Student: The target is the probable S-adenosyl-L-methionine-binding protein VNG_1115H from Halobacterium salinarum.

Target sequence: MYATPIGYADTRFETAADAPRQGVETPYAANVQVYESFRGGLVGLEPDDRVVVVWWADDADRDVLAVRDGDRGVFTTRSPARPNPVCITPCELLAVDAADGTLAIRGVDMAHGSPVLDLKPALD

Starting minibinder sequence: SMDDLDFDELEAEAEEIISQIKNPTTKKIAKYMLYEIVKEYKAAEAAEPGEEVDRMKKDEAVFLQRNIQYFKRFLARDRAELAAQ

Computed backbone of the complex, before any changes:
Amino acid sequence: MYATPIGYADTRFETAADAPRQGVETPYAANVQVYESFRGGLVGLEPDDRVVVVWWADDADRDVLAVRDGDRGVFTTRSPARPNPVCITPCELLAVDAADGTLAIRGVDMAHGSPVLDLKPALD
Amino acid sequence: SMDDLDFDELEAEAEEIISQIKNPTTKKIAKYMLYEIVKEYKAAEAAEPGEEVDRMKKDEAVFLQRNIQYFKRFLARDRAELAAQ
């Protein structure tokens, strides 16, 4: 199976270690840059909406199945250290320019350059 | 990567570019991003000196430098659209 990134996150966090554990607690600003061939998917995205950024944690340990010394399985957690480090981060969407493919967002928790796999509207 | 960035010079460059952007959407993106970057840099300047604070200030300067490329692109698009009229 293969997922083509639709873009990348442009954040102040030069490495994964620099990024916060949870984006909602310290709402840092960033850009998502959407590659030209996917920009048609941005039509109708409005600044009043929250957007869920689906991204890949490149630096994650993929050999983890258990946490807390074996007391819990990784699938009971949101840890990026898991077989497929697909991560989800709800963000505030502050502005979008579909022609340039640029989203200004807030609440990011990923390293600069992290591949973005998908964007979804936030739900309750 | 950018070992010798001057944040005050980058901020002045960003302000000059943003002042020329005419498209309201890209201008809003640029003004928002500059405001947030300057805010975080000033917070780091006010913190107690140390290796972590120095790194945070450097990271903000690098982030501003990357955002200036977005601002230049926004301005170039305005100019291209005007020339096509």

Tutor: All the structures and outcomes we discuss come from computation, and none from measurement.

Student: The first trial is Y32R, in the binder's second helix, where Tyr32 rests against the target's Leu94. What happens?

Tutor: The replacement is predicted to strengthen binding, and it enters the working design. Arg32 still touches Leu94, though it sits near the target's like-charged Arg106. The benefit may be indirect, since binder Glu36 now meets Leu94 and binder Glu40 hydrogen-bonds to the backbone of target Ala29.

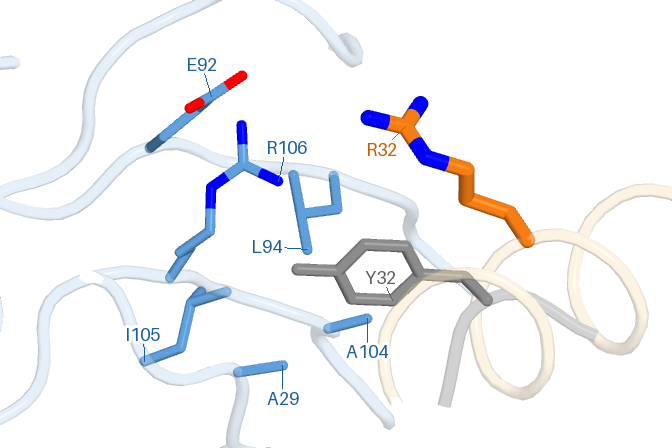
Y32R, with the old side chain in gray, the new one in orange, and target residues including Leu94 and Arg106 in blue. The close-ups each come from a single predicted structure, whose polar contacts are dashed; some don't hold up in repeat predictions, and the text doesn't count them.

Student: In the third helix, binder Arg66 forms a salt bridge with target Asp10, hydrogen-bonds to the Thr11 backbone and touches His112. What does R66N do?

Tutor: It is predicted to weaken binding, so arginine stays. Asn66 only grazes His112, and is probably too short to replace the other interactions, besides lacking the charge.

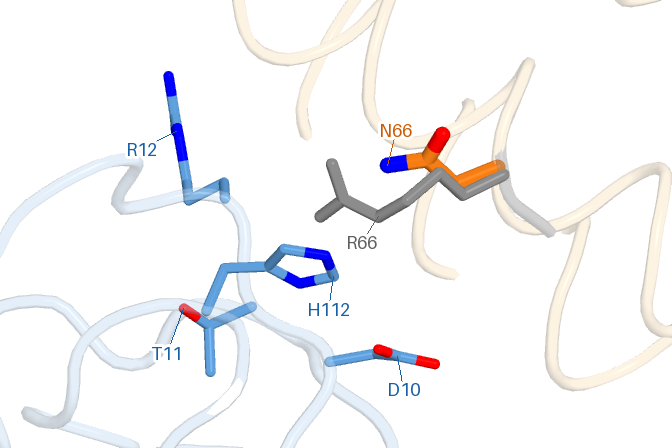
R66N beside target Asp10, Thr11 and His112.

Student: Binder Glu36 lies against target Leu94 and pairs with Arg106. How does E36D fare?

Tutor: It is predicted to be slightly deleterious and is set aside. The shorter Asp36 keeps both interactions, so the contacts offer no clear explanation.

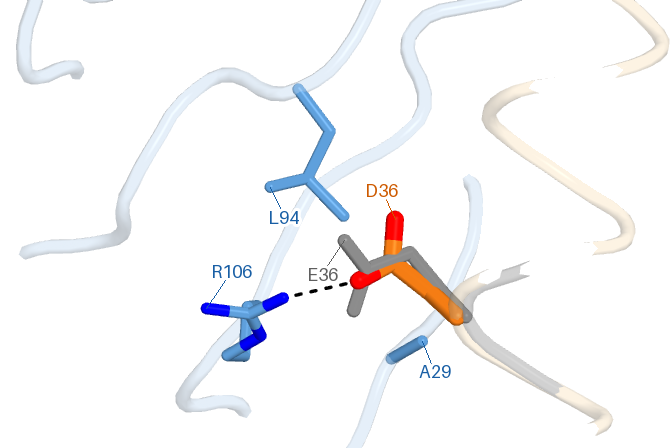
E36D with target Ala29, Leu94 and Arg106.

Student: What about R66Q, at the binder arginine that contacts target Asp10, Thr11 and His112?

Tutor: This trial is predicted to diminish binding greatly, and the working design is unchanged. Gln66 merely brushes Thr11 and His112. Losing the salt bridge and backbone hydrogen bond is the likely cost, though that doesn't explain why glutamine fares worse than asparagine.

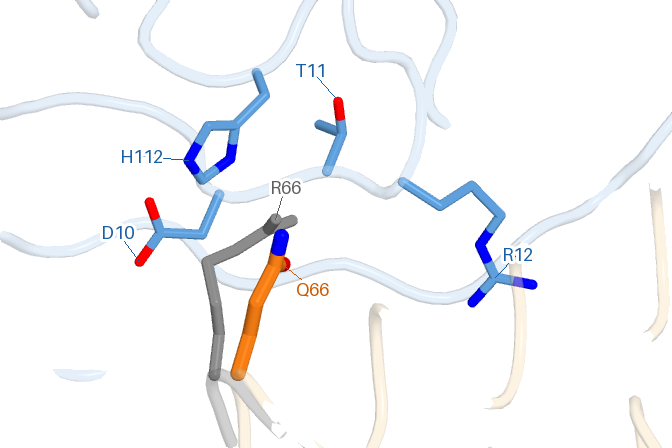
R66Q near target Asp10, Thr11 and His112.

Student: Binder Asn67, in the third helix, hydrogen-bonds to target Asn31. What follows from N67Y?

Tutor: Binding is predicted to weaken sharply, so Asn67 remains. Tyr67 still bonds to Asn31 and also presses against it, but binder Arg73 loses its hydrogen bond to target Gln33. The bulky ring may disturb the neighboring polar contacts.

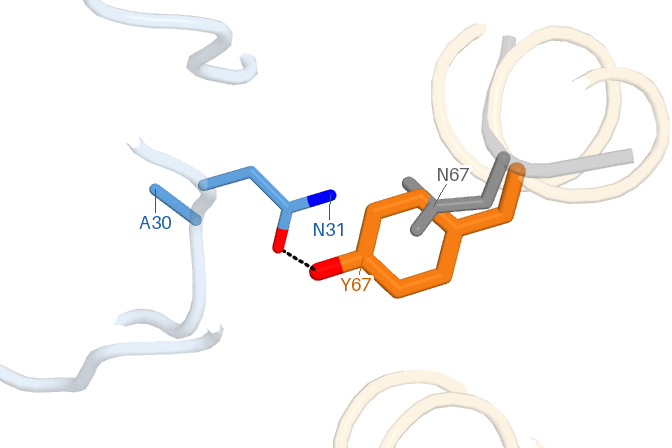
N67Y next to target Ala30 and Asn31.

Student: Further along that helix, binder Phe74 lies against target Asp97 and Asp100. And F74R?

Tutor: It is predicted to be strongly deleterious and is not kept. Arg74 makes a salt bridge with Asp97, but the ring's packing is gone. Binder Arg73 and Arg77 are already nearby, so another positive charge may add too little to repay that loss.

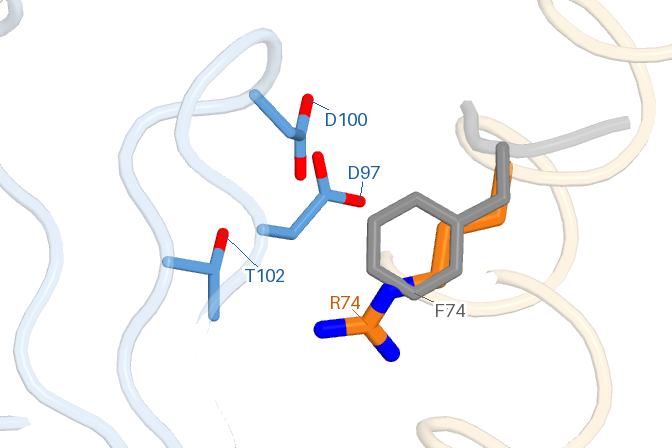
F74R with target Asp97, Asp100 and Thr102.

Student: R66H puts a ring where the binder's arginine meets target Asp10, Thr11 and His112. What is the result?

Tutor: Histidine is predicted to weaken binding substantially, so Arg66 stays. His66 hydrogen-bonds to Asp10 and touches His112, but misses the Thr11 backbone. A shorter, mostly uncharged side chain seems a poor substitute in the salt bridge.

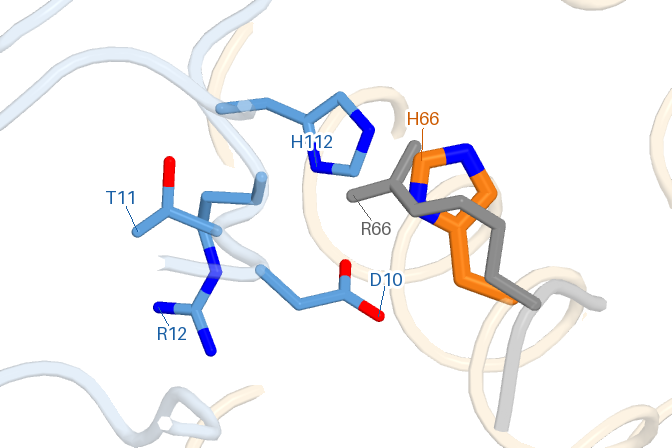
R66H facing target Asp10, Thr11 and His112.

Student: Binder Glu40, in the second helix, pairs with target Arg12, touches Tyr28 and Ala29, and hydrogen-bonds to the Ala29 backbone. What does E40D bring?

Tutor: It is predicted to boost binding and joins Y32R in the working design. Asp40 keeps the Tyr28 contact and backbone bond, while its salt bridge shifts to target Arg106. Binder Arg32 also gains a bond to the target's Leu94 backbone and no longer sits close to Arg106. The shorter acid may allow a better arrangement of these charges.

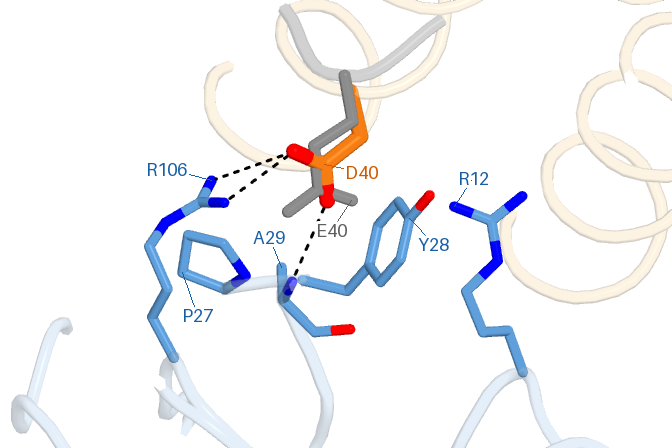
E40D among target Arg12, Tyr28, Ala29 and Arg106.

Student: Binder Glu60, in the third helix, has a salt bridge to target Arg12. How about E60S?

Tutor: That replacement is predicted to be slightly beneficial, and it is carried forward. Ser60 hydrogen-bonds to Arg12 instead. A small polar group apparently suffices, although the contacts don't show why it is preferred.

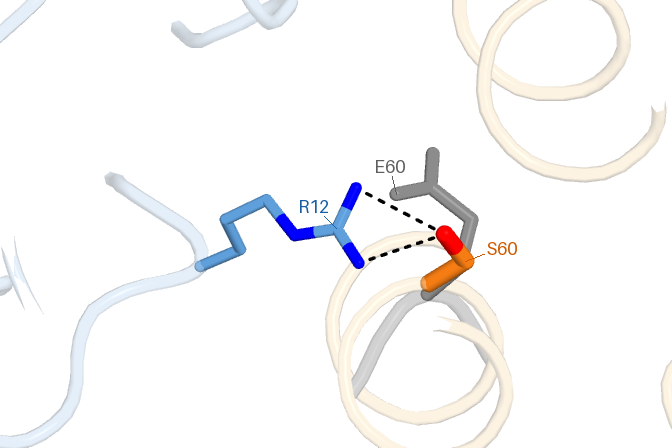
E60S beside target Arg12.

Student: One turn earlier, binder Met56 leans on target Tyr28. Does M56Q matter?

Tutor: It is predicted to be neutral, and methionine is retained. Gln56 hydrogen-bonds to Tyr28, perhaps an even trade for the packing.

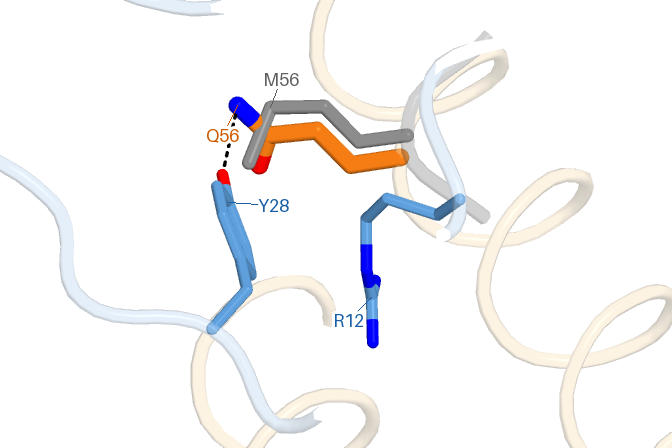
M56Q with target Arg12 and Tyr28.

Student: Binder Arg73 hydrogen-bonds to target Gln33 and forms a salt bridge with Asp100. What happens with R73N?

Tutor: The change is predicted to diminish binding and is dropped. Asn73 makes only glancing contact with Asp100, and binder Tyr70 loses its packing against target Asn31 and Thr102. Arginine's length and charge probably let it serve both partners.

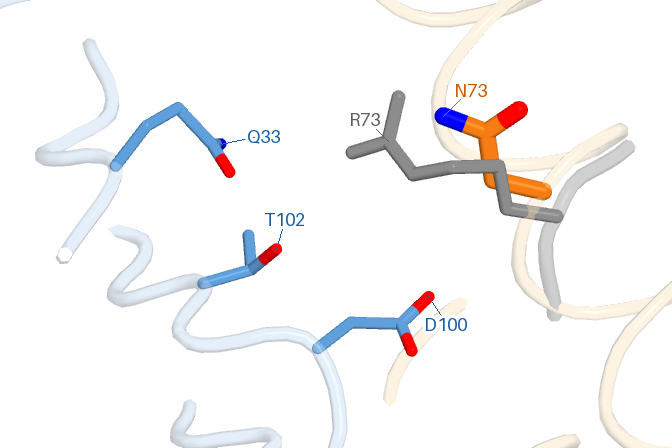
R73N near target Gln33, Asp100 and Thr102.

Student: Binder Tyr70 itself hydrogen-bonds to target Asp10 while covering Asn31 and Thr102. What about Y70K?

Tutor: Predicted binding is about the same, so the working design keeps tyrosine. Lys70 forms a salt bridge with Asp10, touches Asn31 and hydrogen-bonds to target Gln33, which plausibly makes up for the missing ring.

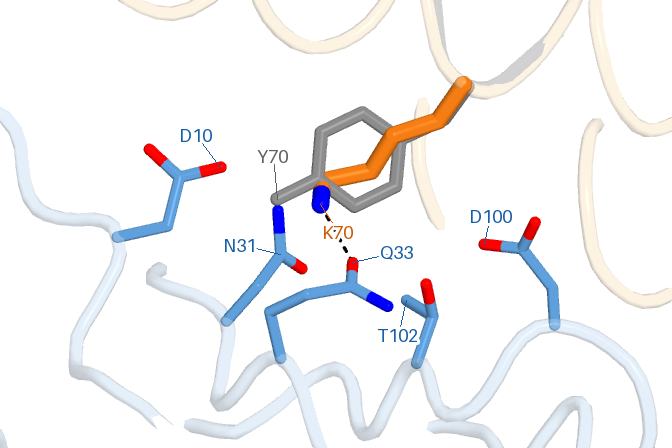
Y70K among target Asp10, Asn31, Gln33 and Thr102.

Student: In the working design, binder Arg66 now pairs with target Glu14 as well as Asp10, and still contacts Thr11 and His112. What does R66D do?

Tutor: Reversing the charge is predicted to be deleterious, and Arg66 is kept. Asp66 gives up those interactions and places a negative charge near Asp10, where repulsion is likely. The contacts leave unexplained why the penalty is smaller than with glutamine or histidine.

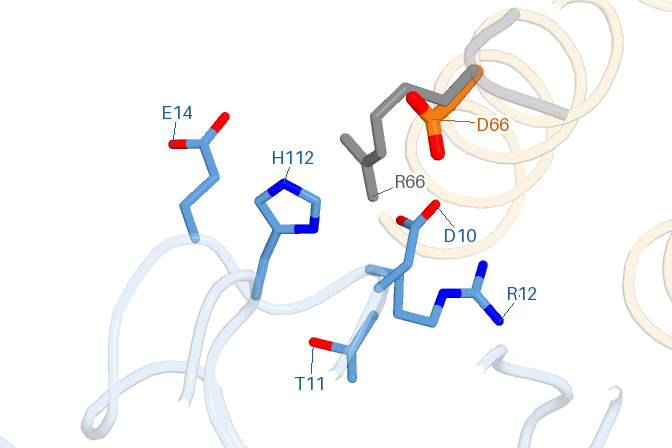
R66D with target Asp10, Thr11, Glu14 and His112.

Student: Binder Phe63, in the third helix, nestles against target Asp10, Thr11, Ala29 and Ala30. How does F63Y compare?

Tutor: It is predicted to leave binding essentially unchanged and is not adopted. Tyr63 keeps those contacts, touches target Arg12, and hydrogen-bonds to the backbone at Ala30 and Asn31. The new bonds may only repay the cost of taking the hydroxyl out of water.

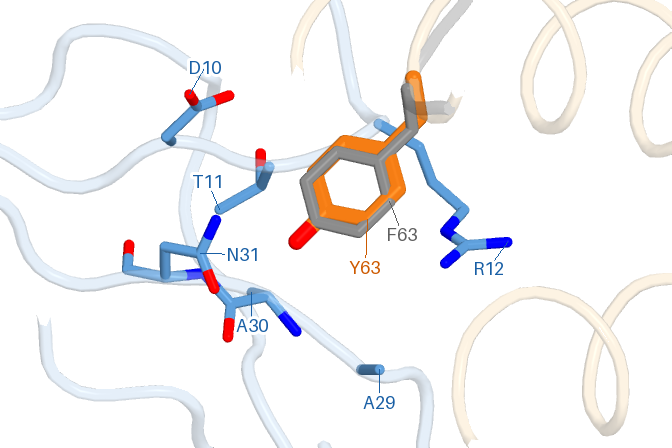
F63Y against target Asp10, Arg12, Ala30 and Asn31.

Student: And F74H, where the binder's phenyl ring meets target Asp97 and Asp100?

Tutor: This is predicted to weaken binding greatly, so Phe74 stays. His74 hydrogen-bonds to Asp97 and touches Asp100, while binder Tyr70 loses its bond to target Asp10. Together with F74R, this suggests that the position favors a nonpolar ring despite its acidic neighbors.

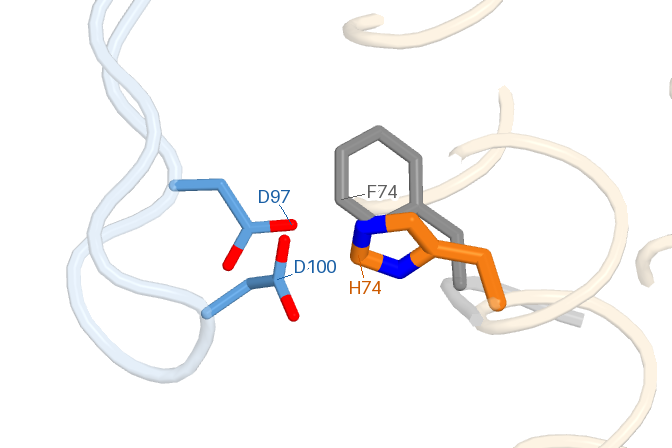
F74H beside target Asp97 and Asp100.

Student: Binder Glu36 touches target Leu94 and holds Arg106 through a salt bridge and a backbone hydrogen bond. What comes of E36Y?

Tutor: The trial is predicted to be neutral, and Glu36 remains. Tyr36 lies against both target residues, while Arg106 loses its salt bridges to this position and to binder Asp40. Packing may compensate for the lost charge pairing.

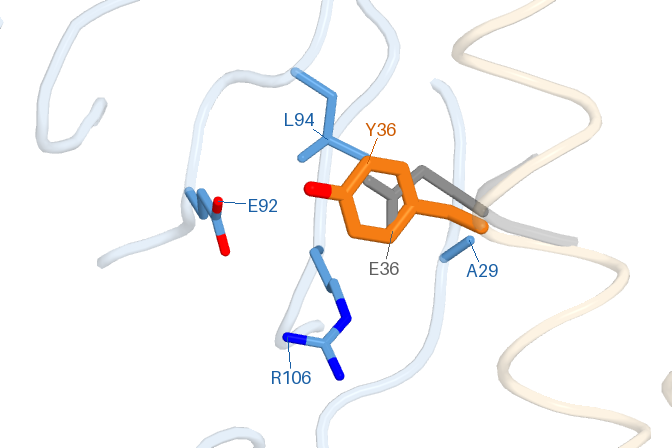
E36Y with target Leu94 and Arg106.

Student: Y70Q replaces the binder tyrosine that bonds to target Asp10 and rests on Asn31 and Thr102. What is the effect?

Tutor: Glutamine is predicted to diminish binding, so it is left out. Gln70 hydrogen-bonds to target Asn31, Gln33 and Thr102, but not to Asp10. Tyrosine and lysine both engage Asp10, which suggests that reaching it matters more than adding other hydrogen bonds.

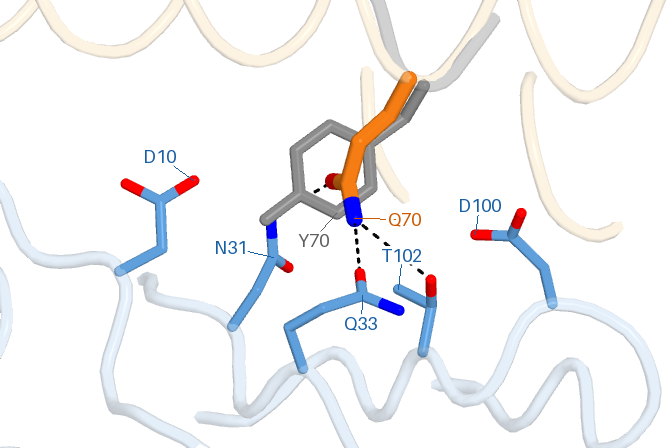
Y70Q near target Asp10, Asn31, Gln33 and Thr102.

Student: What about F63L, at the binder ring that covers target Asp10, Thr11, Ala29 and Ala30?

Tutor: Binding is predicted to weaken, and phenylalanine keeps its place. Leu63 only skims that patch. Since tyrosine is tolerated, a broad aromatic ring probably fills the space better than a smaller branched chain.

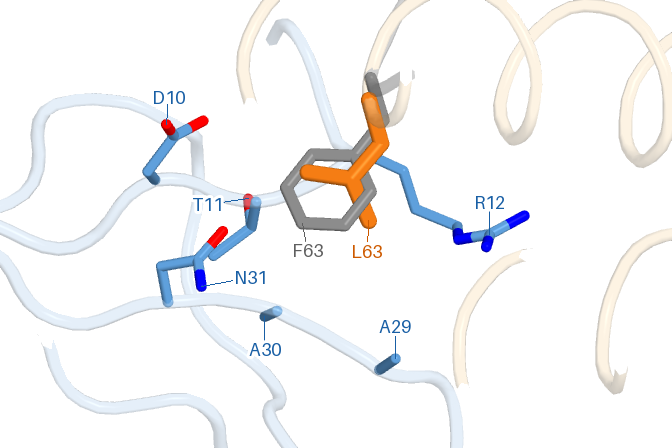
F63L facing target Asp10, Thr11, Ala29 and Ala30.

Student: Binder Asp59, in the third helix, touches target Arg12. How does D59L fare?

Tutor: It is predicted to strengthen binding slightly and enters the working design. Leu59 rests against target Arg12, Glu14 and Asp18, and binder Asp40 also comes to lie against Arg12. The gain may come from wider packing and from removing a negative charge near two target acids.

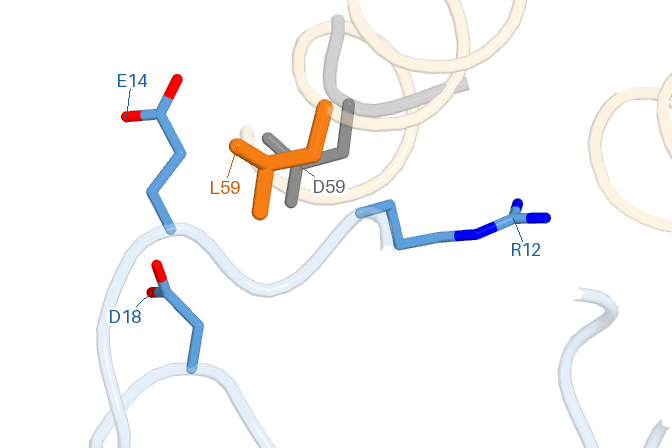
D59L with target Arg12, Glu14 and Asp18.

Student: Which design ranks highest overall?

Tutor: The one carrying Y32R/E40D/D59L/E60S. It is predicted to bind far better than the starting design, and its interface is modelled with confidence.

Its sequence is: SMDDLDFDELEAEAEEIISQIKNPTTKKIAKRMLYEIVKDYKAAEAAEPGEEVDRMKKLSAVFLQRNIQYFKRFLARDRAELAAQ

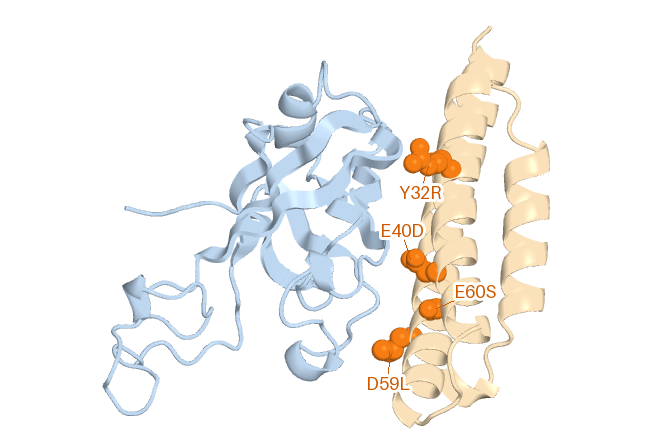
The final complex, with the target in pale blue, the binder in pale orange, and the side chains of Y32R/E40D/D59L/E60S as orange spheres.

Student: So what does this target want from a binder?

Tutor: The predictions put much of the interface on the binder's third helix. They favor long, positive side chains at two places: Arg66 for target Asp10 and the Thr11 backbone, and Arg73 for target Gln33 and Asp100. They also favor an aromatic ring at binder position 63, the compact Asn67 opposite target Asn31, and phenylalanine at 74. Binder position 70 accepts tyrosine or lysine, either of which reaches target Asp10. Near target Arg12, the binder does a little better with Leu59 and Ser60 than with acids.

On the binder's second helix, the predictions favor Arg32 against target Leu94, and Asp40, which in the final model pairs with both target Arg12 and Arg106. Binder position 36 takes glutamate or tyrosine about equally, with aspartate slightly behind.

They argue against shortening or neutralizing binder Arg66 and Arg73, and against leucine at 63, tyrosine at 67 and glutamine at 70. They also disfavor trading binder Phe74 for arginine or histidine, even though each offers a polar bond to target Asp97.